The target is a DUF6883 domain-containing protein from Methylobacterium.

Target sequence: MRDRVPPRIVPPAKLTDYLLRLDHPVGGSKAAFFQALGFSDSHLDVITAALIAHPDHNPVAEIERDRWGTRCVVRCRIRTPDGRDPCILTVWIVPPNETDVRLVTAYPDELR

Starting minibinder: QIYTRQEIDDAMAAKADAVYRIFRRRLKGRRPSSRDIRRIRRTMLREMGPVYEAMVEENERAAA

The predicted pose of the binder on its target:
């Protein structure tokens, strides 16, 4: 295993303050989606692991590289506690001069 | 520094969300083509770049 594999980071605040926050004025329906799949704000490790693994098992659907770094969309099946494993999009960034891959956001894939 | 990393990430997410919501609204029950889907996803990624740049530049000016 190489010492320099860049880690994927899902900031805990993005989970508690946005993706799982049911009363969020913009993201509340997104939070309802994830919680209906069995993700819980009581067990952040479960959703963190699922999001981190999403790019390992799914192709990059869109990518943009420029002076602001690399940003990409990864699309489809995420492993979920309820076993439905639906298609989602995850959006990631690697800022310039950084190696860490950070989650920006995630969506249900309703665009099919 | 004026903006934390989390604040920059959140601003980029908000821009991506806005692009996605506009696209959803314009669908109005229509089924998008594969090309439309790719264009919107690429637009999401492209619109985040200027947000990142503006906030990082503000941090750099404050540090000078």
């Amino acid at each position: 295993m190489r010492d320099r594999v860049p880690p994927r980071i899902v900031p805990p605040a993005k989970l508690t303050d946005y993706l799982l926050r049911l009363d969020h004025p913009v993201g509340g329906s997104k939070a309802a989606f994830f919680q209906a799949l069995g993700f819980s704000d009581s067990h952040l490790d479960v959703i963190t692991a699922a999001l981190i693994a999403h790019p390992d098992h799914n192709p990059v659907a869109e990518i943009e590289r420029d002076r602001w770094g690399t940003r990409c969309v990864v699309r489809c099946r995420i492993r979920t506690p309820d076993g439905r494993d639906p298609c989602i999009l995850t959006v990631w960034i690697v800022p310039p001069n950084e190696t860490d891959v950070r989650l920006v956001t995630a969506y249900p894939d309703e665009l099919r | 520094q004026i903006y934390t990393r989390q604040e920059i990430d959140d601003a980029m997410a908000a821009k991506a969300d806005a692009v996605y919501r506009i696209f959803r609204r314009r669908l109005k029950g229509r089924r998008p083509s594969s090309r439309d889907i790719r264009r919107i996803r690429r637009t999401m990624l492209r619109e985040m770049g200027p947000v990142y740049e503006a906030m990082v530049e503000e941090n750099e000016r404050a540090a000078a």

All structures and outcomes described here are computed predictions, with no experimental measurements behind them.

The first round changes the binder's aspartate 9 to valine, isoleucine 37 to valine and arginine 42 to alanine. Predicted binding is essentially unchanged, so the starting design remains the reference. In the first helix, position 9 trades a salt bridge with target Arg102 for nonpolar contact with target Val104. In the second, Val37 reaches less of the target and Ala42 cannot pair with target Glu62, though binder Arg41 takes over that pairing and may compensate.

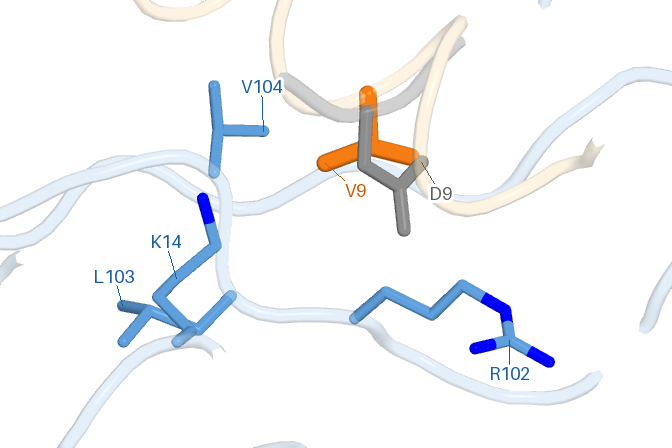
Aspartate 9 to valine, with the old side chain gray, the new one orange and target residues, including Arg102 and Val104, blue. Throughout, dashed lines are the polar contacts of just the one model drawn; the text goes by what most predictions agree on, which may be fewer bonds.

Round two tries alanine 16 to valine, tyrosine 20 to glycine and arginine 46 to glutamate, and is predicted to impair binding severely. The binder cannot be placed reliably, so its new contacts are unknown. Glycine removes a ring that lay against target Tyr107 and Leu111 and may weaken the helix, while Glu46 could repel target Glu64, the arginine's former partner.

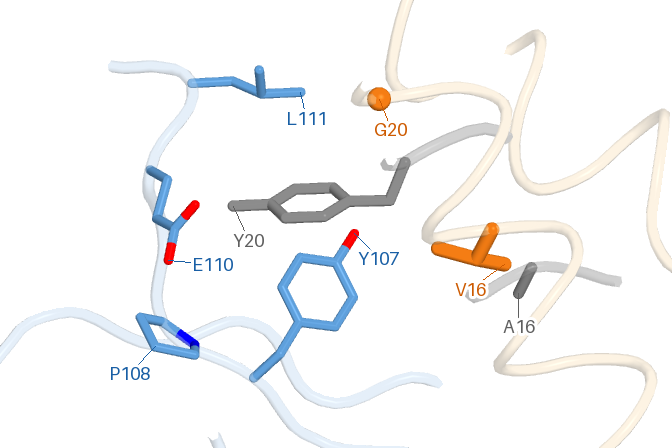
Tyrosine 20 to glycine and alanine 16 to valine, with target Tyr107 and Leu111.

Round three combines tyrosine 20 to phenylalanine, arginine 24 to lysine and arginine 41 to methionine. Binding is predicted to improve, and this design becomes the reference. Phe20 preserves the ring contacts, and Lys24 keeps a salt bridge to target Glu110. Met41 removes a positive charge near target Arg75 and lies across the target's strand residues Ala61, Glu62 and Val73. That is a plausible source of the gain, although it is not tested alone.

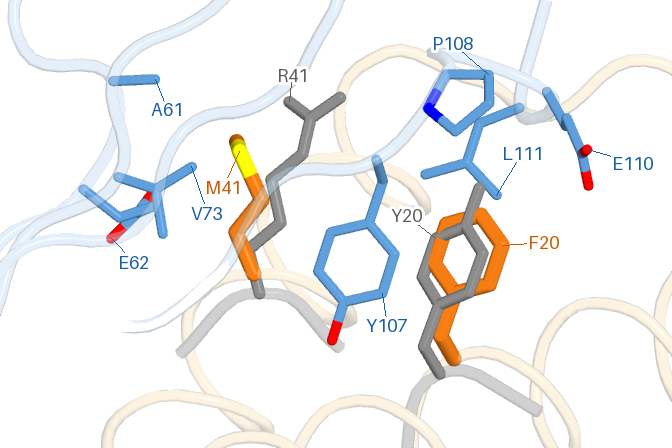
Arginine 41 to methionine and tyrosine 20 to phenylalanine, with target Ala61, Glu62, Val73, Tyr107 and Leu111.

In round four, aspartate 9 to glutamate, leucine 45 to phenylalanine and arginine 46 to lysine are together predicted to impair binding. Glu9 still pairs with target Arg102, but Lys46 loses the bridge to target Glu64. Phe45 covers the same target strands as leucine, Glu62 to Glu64 and Arg71 to Val73, without the backbone hydrogen bond to Arg71. The ring may be too bulky to let the helix sit closely.

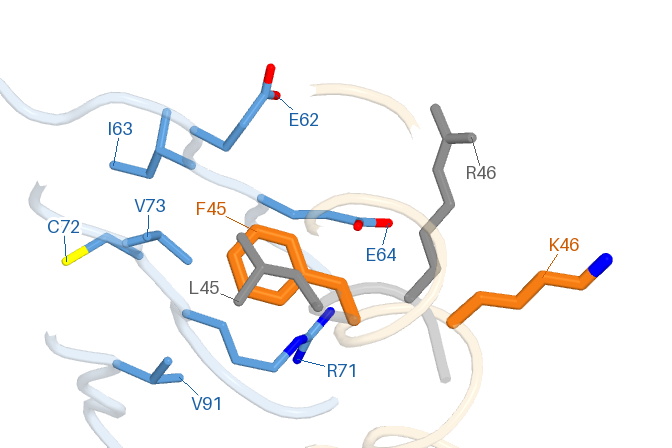
Leucine 45 to phenylalanine and arginine 46 to lysine, with target Glu62, Glu64, Arg71 and Val73.

Round five brings methionine 12 to leucine, isoleucine 37 to leucine and glutamate 53 to lysine. The set is predicted to improve binding and is carried forward. The contacts do not explain why. Leu12 only grazes target Ile93 and Val104, Leu37 keeps target Arg75 but leaves Leu111, and Lys53 stays against target Trp68 while giving up a hydrogen bond to it and a salt bridge to target Arg67.

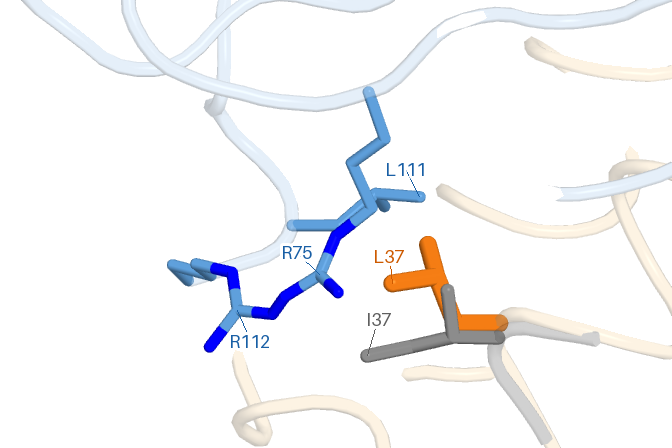
Isoleucine 37 to leucine, with target Arg75, Leu111 and Arg112.

With arginine 5 to tyrosine, aspartate 10 to glutamine and methionine 41 to valine, round six is predicted to impair binding sharply. Tyr5 replaces a salt bridge to target Glu98 with a hydrogen bond, and Gln10 loses a marginal contact with target Lys14. Val41 no longer reaches target Ala61, suggesting that a short, branched side chain covers these strands less well than methionine.

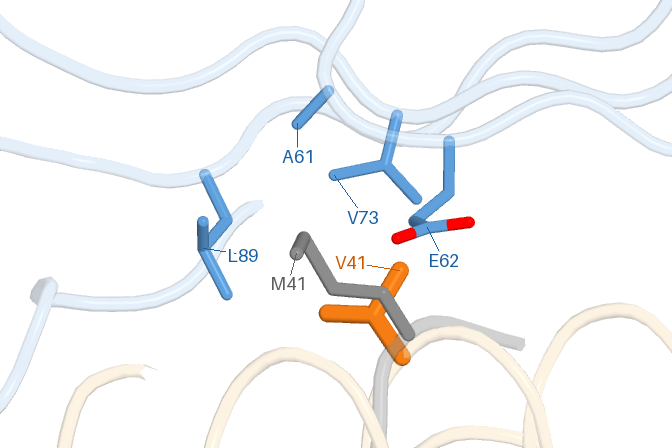
Methionine 41 to valine, with target Ala61, Glu62 and Val73.

Round seven changes leucine 27 to methionine, methionine 44 to valine and leucine 45 to asparagine. Predicted binding is greatly impaired. Position 27 still brushes target Leu111, while position 44 moves from target Tyr107 to Val91. Of the broad target patch that leucine covered, Asn45 retains only Arg71, so the loss of nonpolar coverage is a likely contributor.

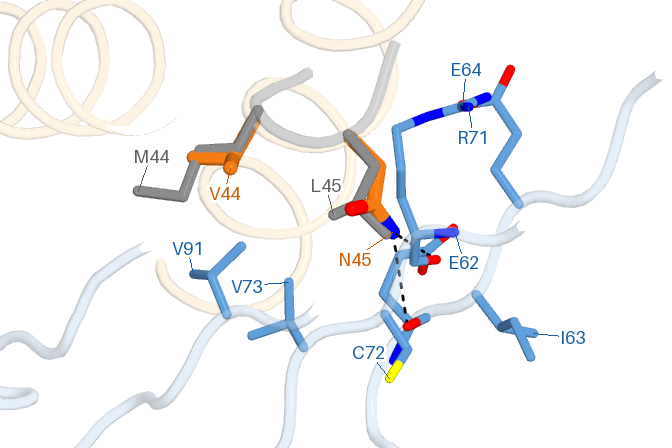
Leucine 45 to asparagine and methionine 44 to valine, with target Arg71, Val73 and Val91.

Round eight tests alanine 16 to isoleucine, arginine 31 to aspartate and arginine 46 to asparagine, a combination predicted to impair binding. Ile16 meets target Thr105 but loses the backbone hydrogen bond to target Tyr107, perhaps because its bulk holds the helix away. Asp31, in the binder's loop, largely withdraws from target Arg112 despite their opposite charges, and Asn46 gives up the salt bridge to target Glu64.

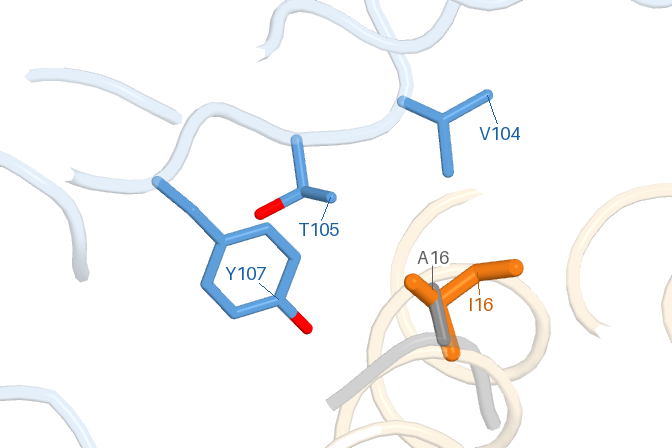
Alanine 16 to isoleucine, with target Val104, Thr105 and Tyr107.

Arginine 5 to glutamate, methionine 48 to leucine and alanine 64 to glutamine make up round nine. They are predicted to improve binding and enter the reference. Glu5 has little contact with target Arg102, but replacing a positive charge there may relieve repulsion. Leu48 keeps target Arg71 while losing Val91 and Val104, and binder Met44 picks up the Val91 contact. Gln64 has no stable partner on the target.

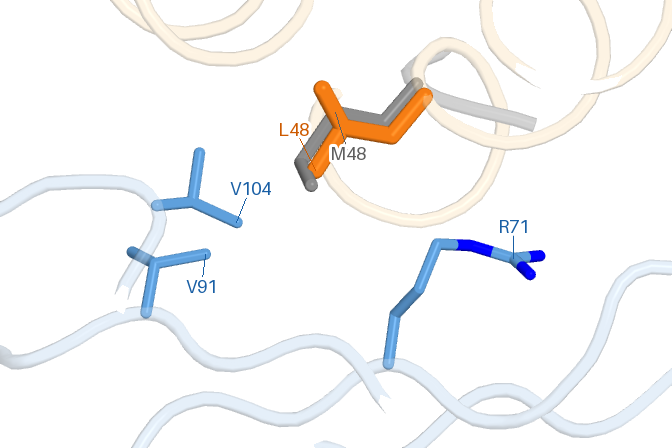
Methionine 48 to leucine, with target Arg71, Val91 and Val104.

Round ten substitutes glutamate 7 to aspartate, arginine 21 to glutamate and proline 32 to alanine. This is predicted to improve binding, and the reference is updated. Neither Asp7 nor Glu21 engages the target steadily. In the loop, Ala32 exchanges proline's contact with target Glu110 for backbone hydrogen bonds to target Leu111 and Arg112. Alanine has the amide hydrogen that proline lacks, which may permit the main-chain pairing with Leu111. Binder Phe20 and Lys24 also settle against that leucine.

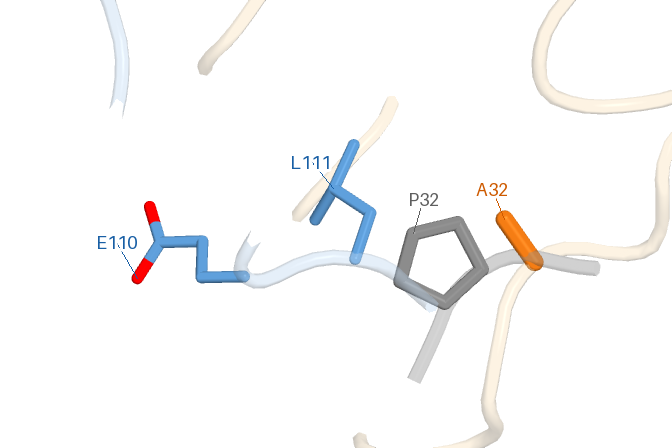
Proline 32 to alanine, with target Glu110 and Leu111.

In round eleven, glutamine 1 to methionine, valine 56 to threonine and glutamate 58 to alanine leave predicted binding about the same and are not kept. Only Val56 touched the target, lightly at Trp68, and none of the replacements makes a lasting contact. These positions appear peripheral.

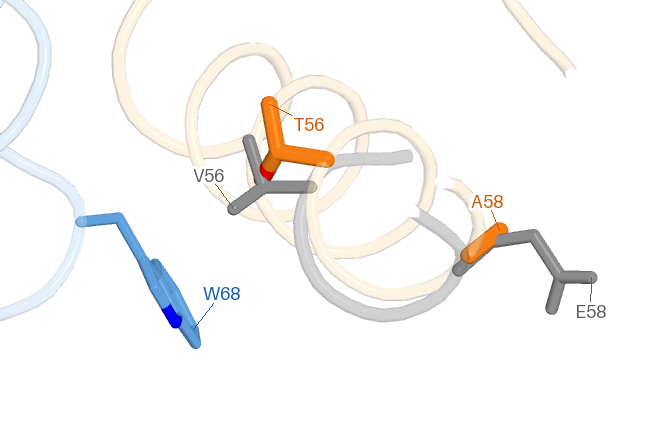
Valine 56 to threonine and glutamate 58 to alanine, with target Trp68.

Round twelve introduces alanine 32 to isoleucine, arginine 42 to tyrosine and leucine 45 to isoleucine. A large impairment of binding is predicted. The binder shifts and all three positions disengage, losing the loop's hydrogen bonds, the bridge to target Glu62 and the strand coverage of Leu45. Isoleucine branches closer to the backbone than leucine, so shape may matter at position 45 as well as hydrophobicity, although the other substitutions could also drive the movement.

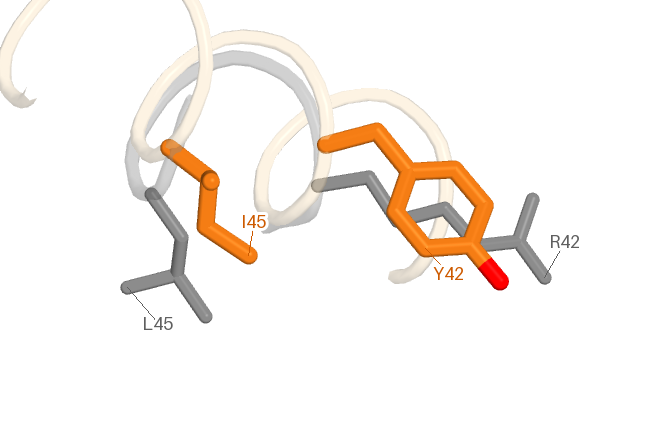
Leucine 45 to isoleucine and arginine 42 to tyrosine, with the old binder laid onto the new pose.

Round thirteen, with aspartate 9 to threonine, leucine 12 to proline and phenylalanine 20 to aspartate, is predicted to impair binding heavily. Thr9 loses the bridge to target Arg102, and Pro12, now scarcely touching target Ile93, probably distorts the first helix. In a changed pose, Asp20 leaves the ring's site on target Tyr107, Glu110 and Leu111 for polar contacts with target Tyr18, Lys30 and Thr105. These apparently cannot make up for the losses.

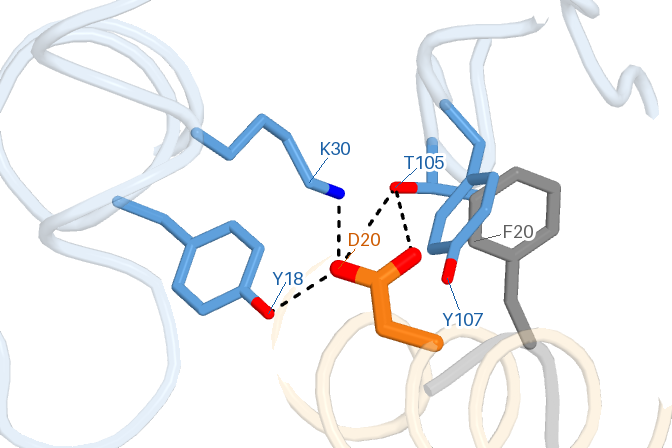
Phenylalanine 20 to aspartate, with the old binder overlaid on the new pose beside target Tyr18, Lys30, Thr105 and Tyr107.

Round fourteen changes arginine 31 to glutamate, arginine 42 to tyrosine and lysine 53 to arginine. The result is a predicted impairment of binding. Glu31 makes only slight contact with target Arg112, and neighboring Ala32 loses its hydrogen bond to that residue. Tyr42 forfeits the bridge to target Glu62. Arg53 stays on target Trp68 but puts its charge near target Arg67, which may add repulsion.

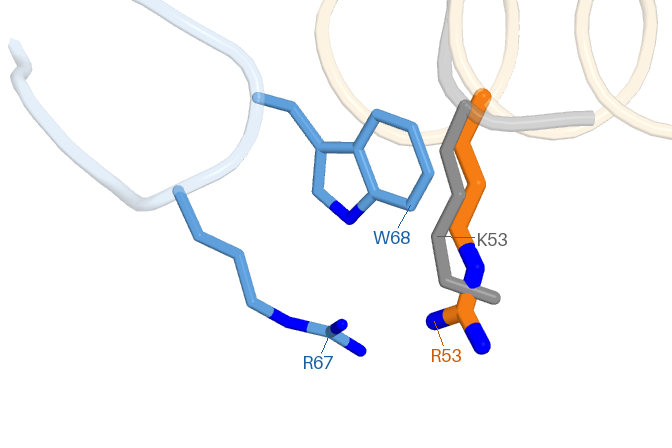
Lysine 53 to arginine, with target Arg67 and Trp68.

In round fifteen, aspartate 17 to histidine, arginine 46 to glutamate and lysine 53 to leucine are predicted to impair binding severely. Binder Asp17 hydrogen-bonds to target Tyr18 and Tyr107 and pairs with target Lys30, whereas His17 retains only the contact with target Val26. Losing that network is probably costly. Glu46 also places a negative charge beside target Glu64, while Leu53 maintains contact with target Trp68.

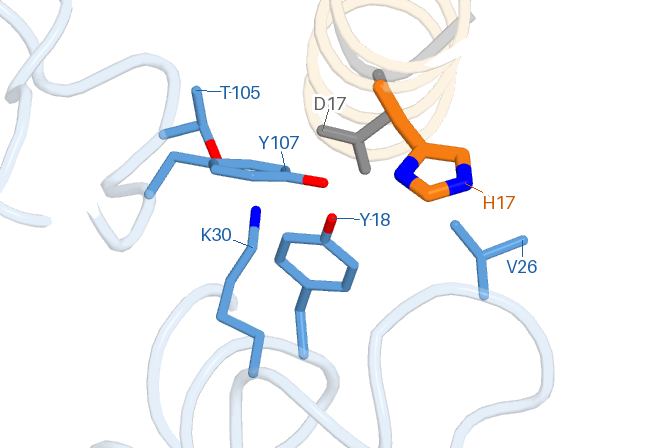
Aspartate 17 to histidine, with target Tyr18, Val26, Lys30 and Tyr107.

Round sixteen combines leucine 45 to aspartate, tyrosine 52 to valine and lysine 53 to leucine. Modelled binding is strongly impaired, and the binder repositions. Asp45 forms a salt bridge with target Arg71 but abandons most of the strand patch and lies near the target's acidic Glu64 and Asp66. Val52 and Leu53 both meet target Trp68, yet valine lacks tyrosine's reach to target Ile93, Pro95 and Pro96. Lost coverage and charge repulsion may both contribute.

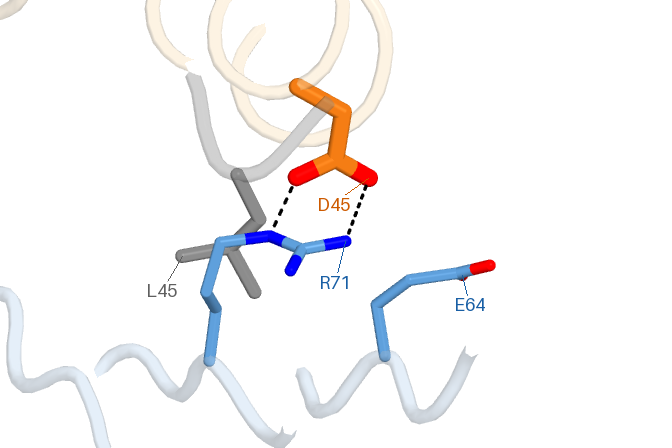
Leucine 45 to aspartate, with the old binder superimposed on the new pose beside target Glu64 and Arg71.

Round seventeen tries aspartate 9 to glutamate, leucine 27 to proline and arginine 46 to methionine, and is predicted to impair binding. Glu9 keeps the bridge to target Arg102 but loses a backbone hydrogen bond to target Lys14. Met46, like the arginine it replaces, only skims target Glu64. Pro27 loses contact with target Leu111 and may disturb the end of the first helix, since binder Phe20 also leaves Leu111 and Lys24 loses its bridge to target Glu110.

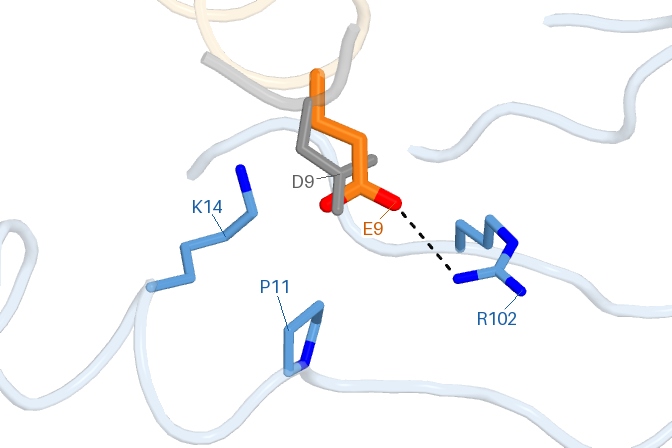
Aspartate 9 to glutamate, with target Pro11, Lys14 and Arg102.

The best design is the reference from round ten, which accumulates the substitutions of rounds three, five, nine and ten. It is predicted to bind far better than the starting design, and its interface is modelled with confidence.

Final sequence: QIYTEQDIDDALAAKADAVFEIFKRRLKGRRASSRDLRRIMRTMLRELGPVYKAMVEENERAAQ

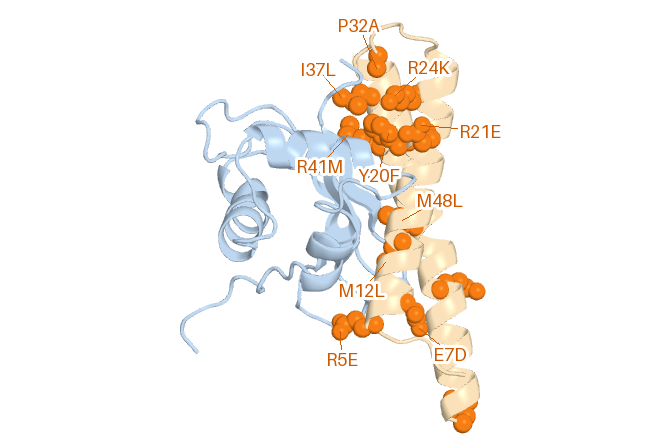
The whole final complex, with the target pale blue, the binder pale orange and side chains that differ from the start as orange spheres.

The predictions favor a binder that covers the target's strands with well-fitted nonpolar side chains, although substitutions always come in groups and each positional preference is an inference. On the binder's second helix, Leu45 appears central, since every set replacing it, whether with phenylalanine, asparagine, isoleucine or aspartate, fares worse. Around it, the favored pattern is a long, uncharged Met41, nonpolar Met44 and Leu48, and an aromatic Tyr52 reaching target Trp68 and the nearby prolines.

On the first helix, the predictions favor a small Ala16, the carboxylate of Asp17 among target Tyr18, Lys30 and Tyr107, and an aromatic ring at position 20 against target Tyr107 and Leu111. Acidic residues at binder positions 5 and 9 complement target Arg102, though the bridge from position 9 seems dispensable, and Lys24 complements target Glu110. In the binder's loop, alanine at position 32 suits backbone pairing with target Leu111.

The same predictions argue against proline or glycine within the first helix, added bulk at position 16, and acidic residues at positions 31 and 46. Arg46 is worth retaining despite its faint final contact, because every set that replaces it ranks lower. Positive charge beside target Arg75 or Arg102 is also best avoided, as is trading the nonpolar coverage of binder Phe20 or Leu45 for a new salt bridge.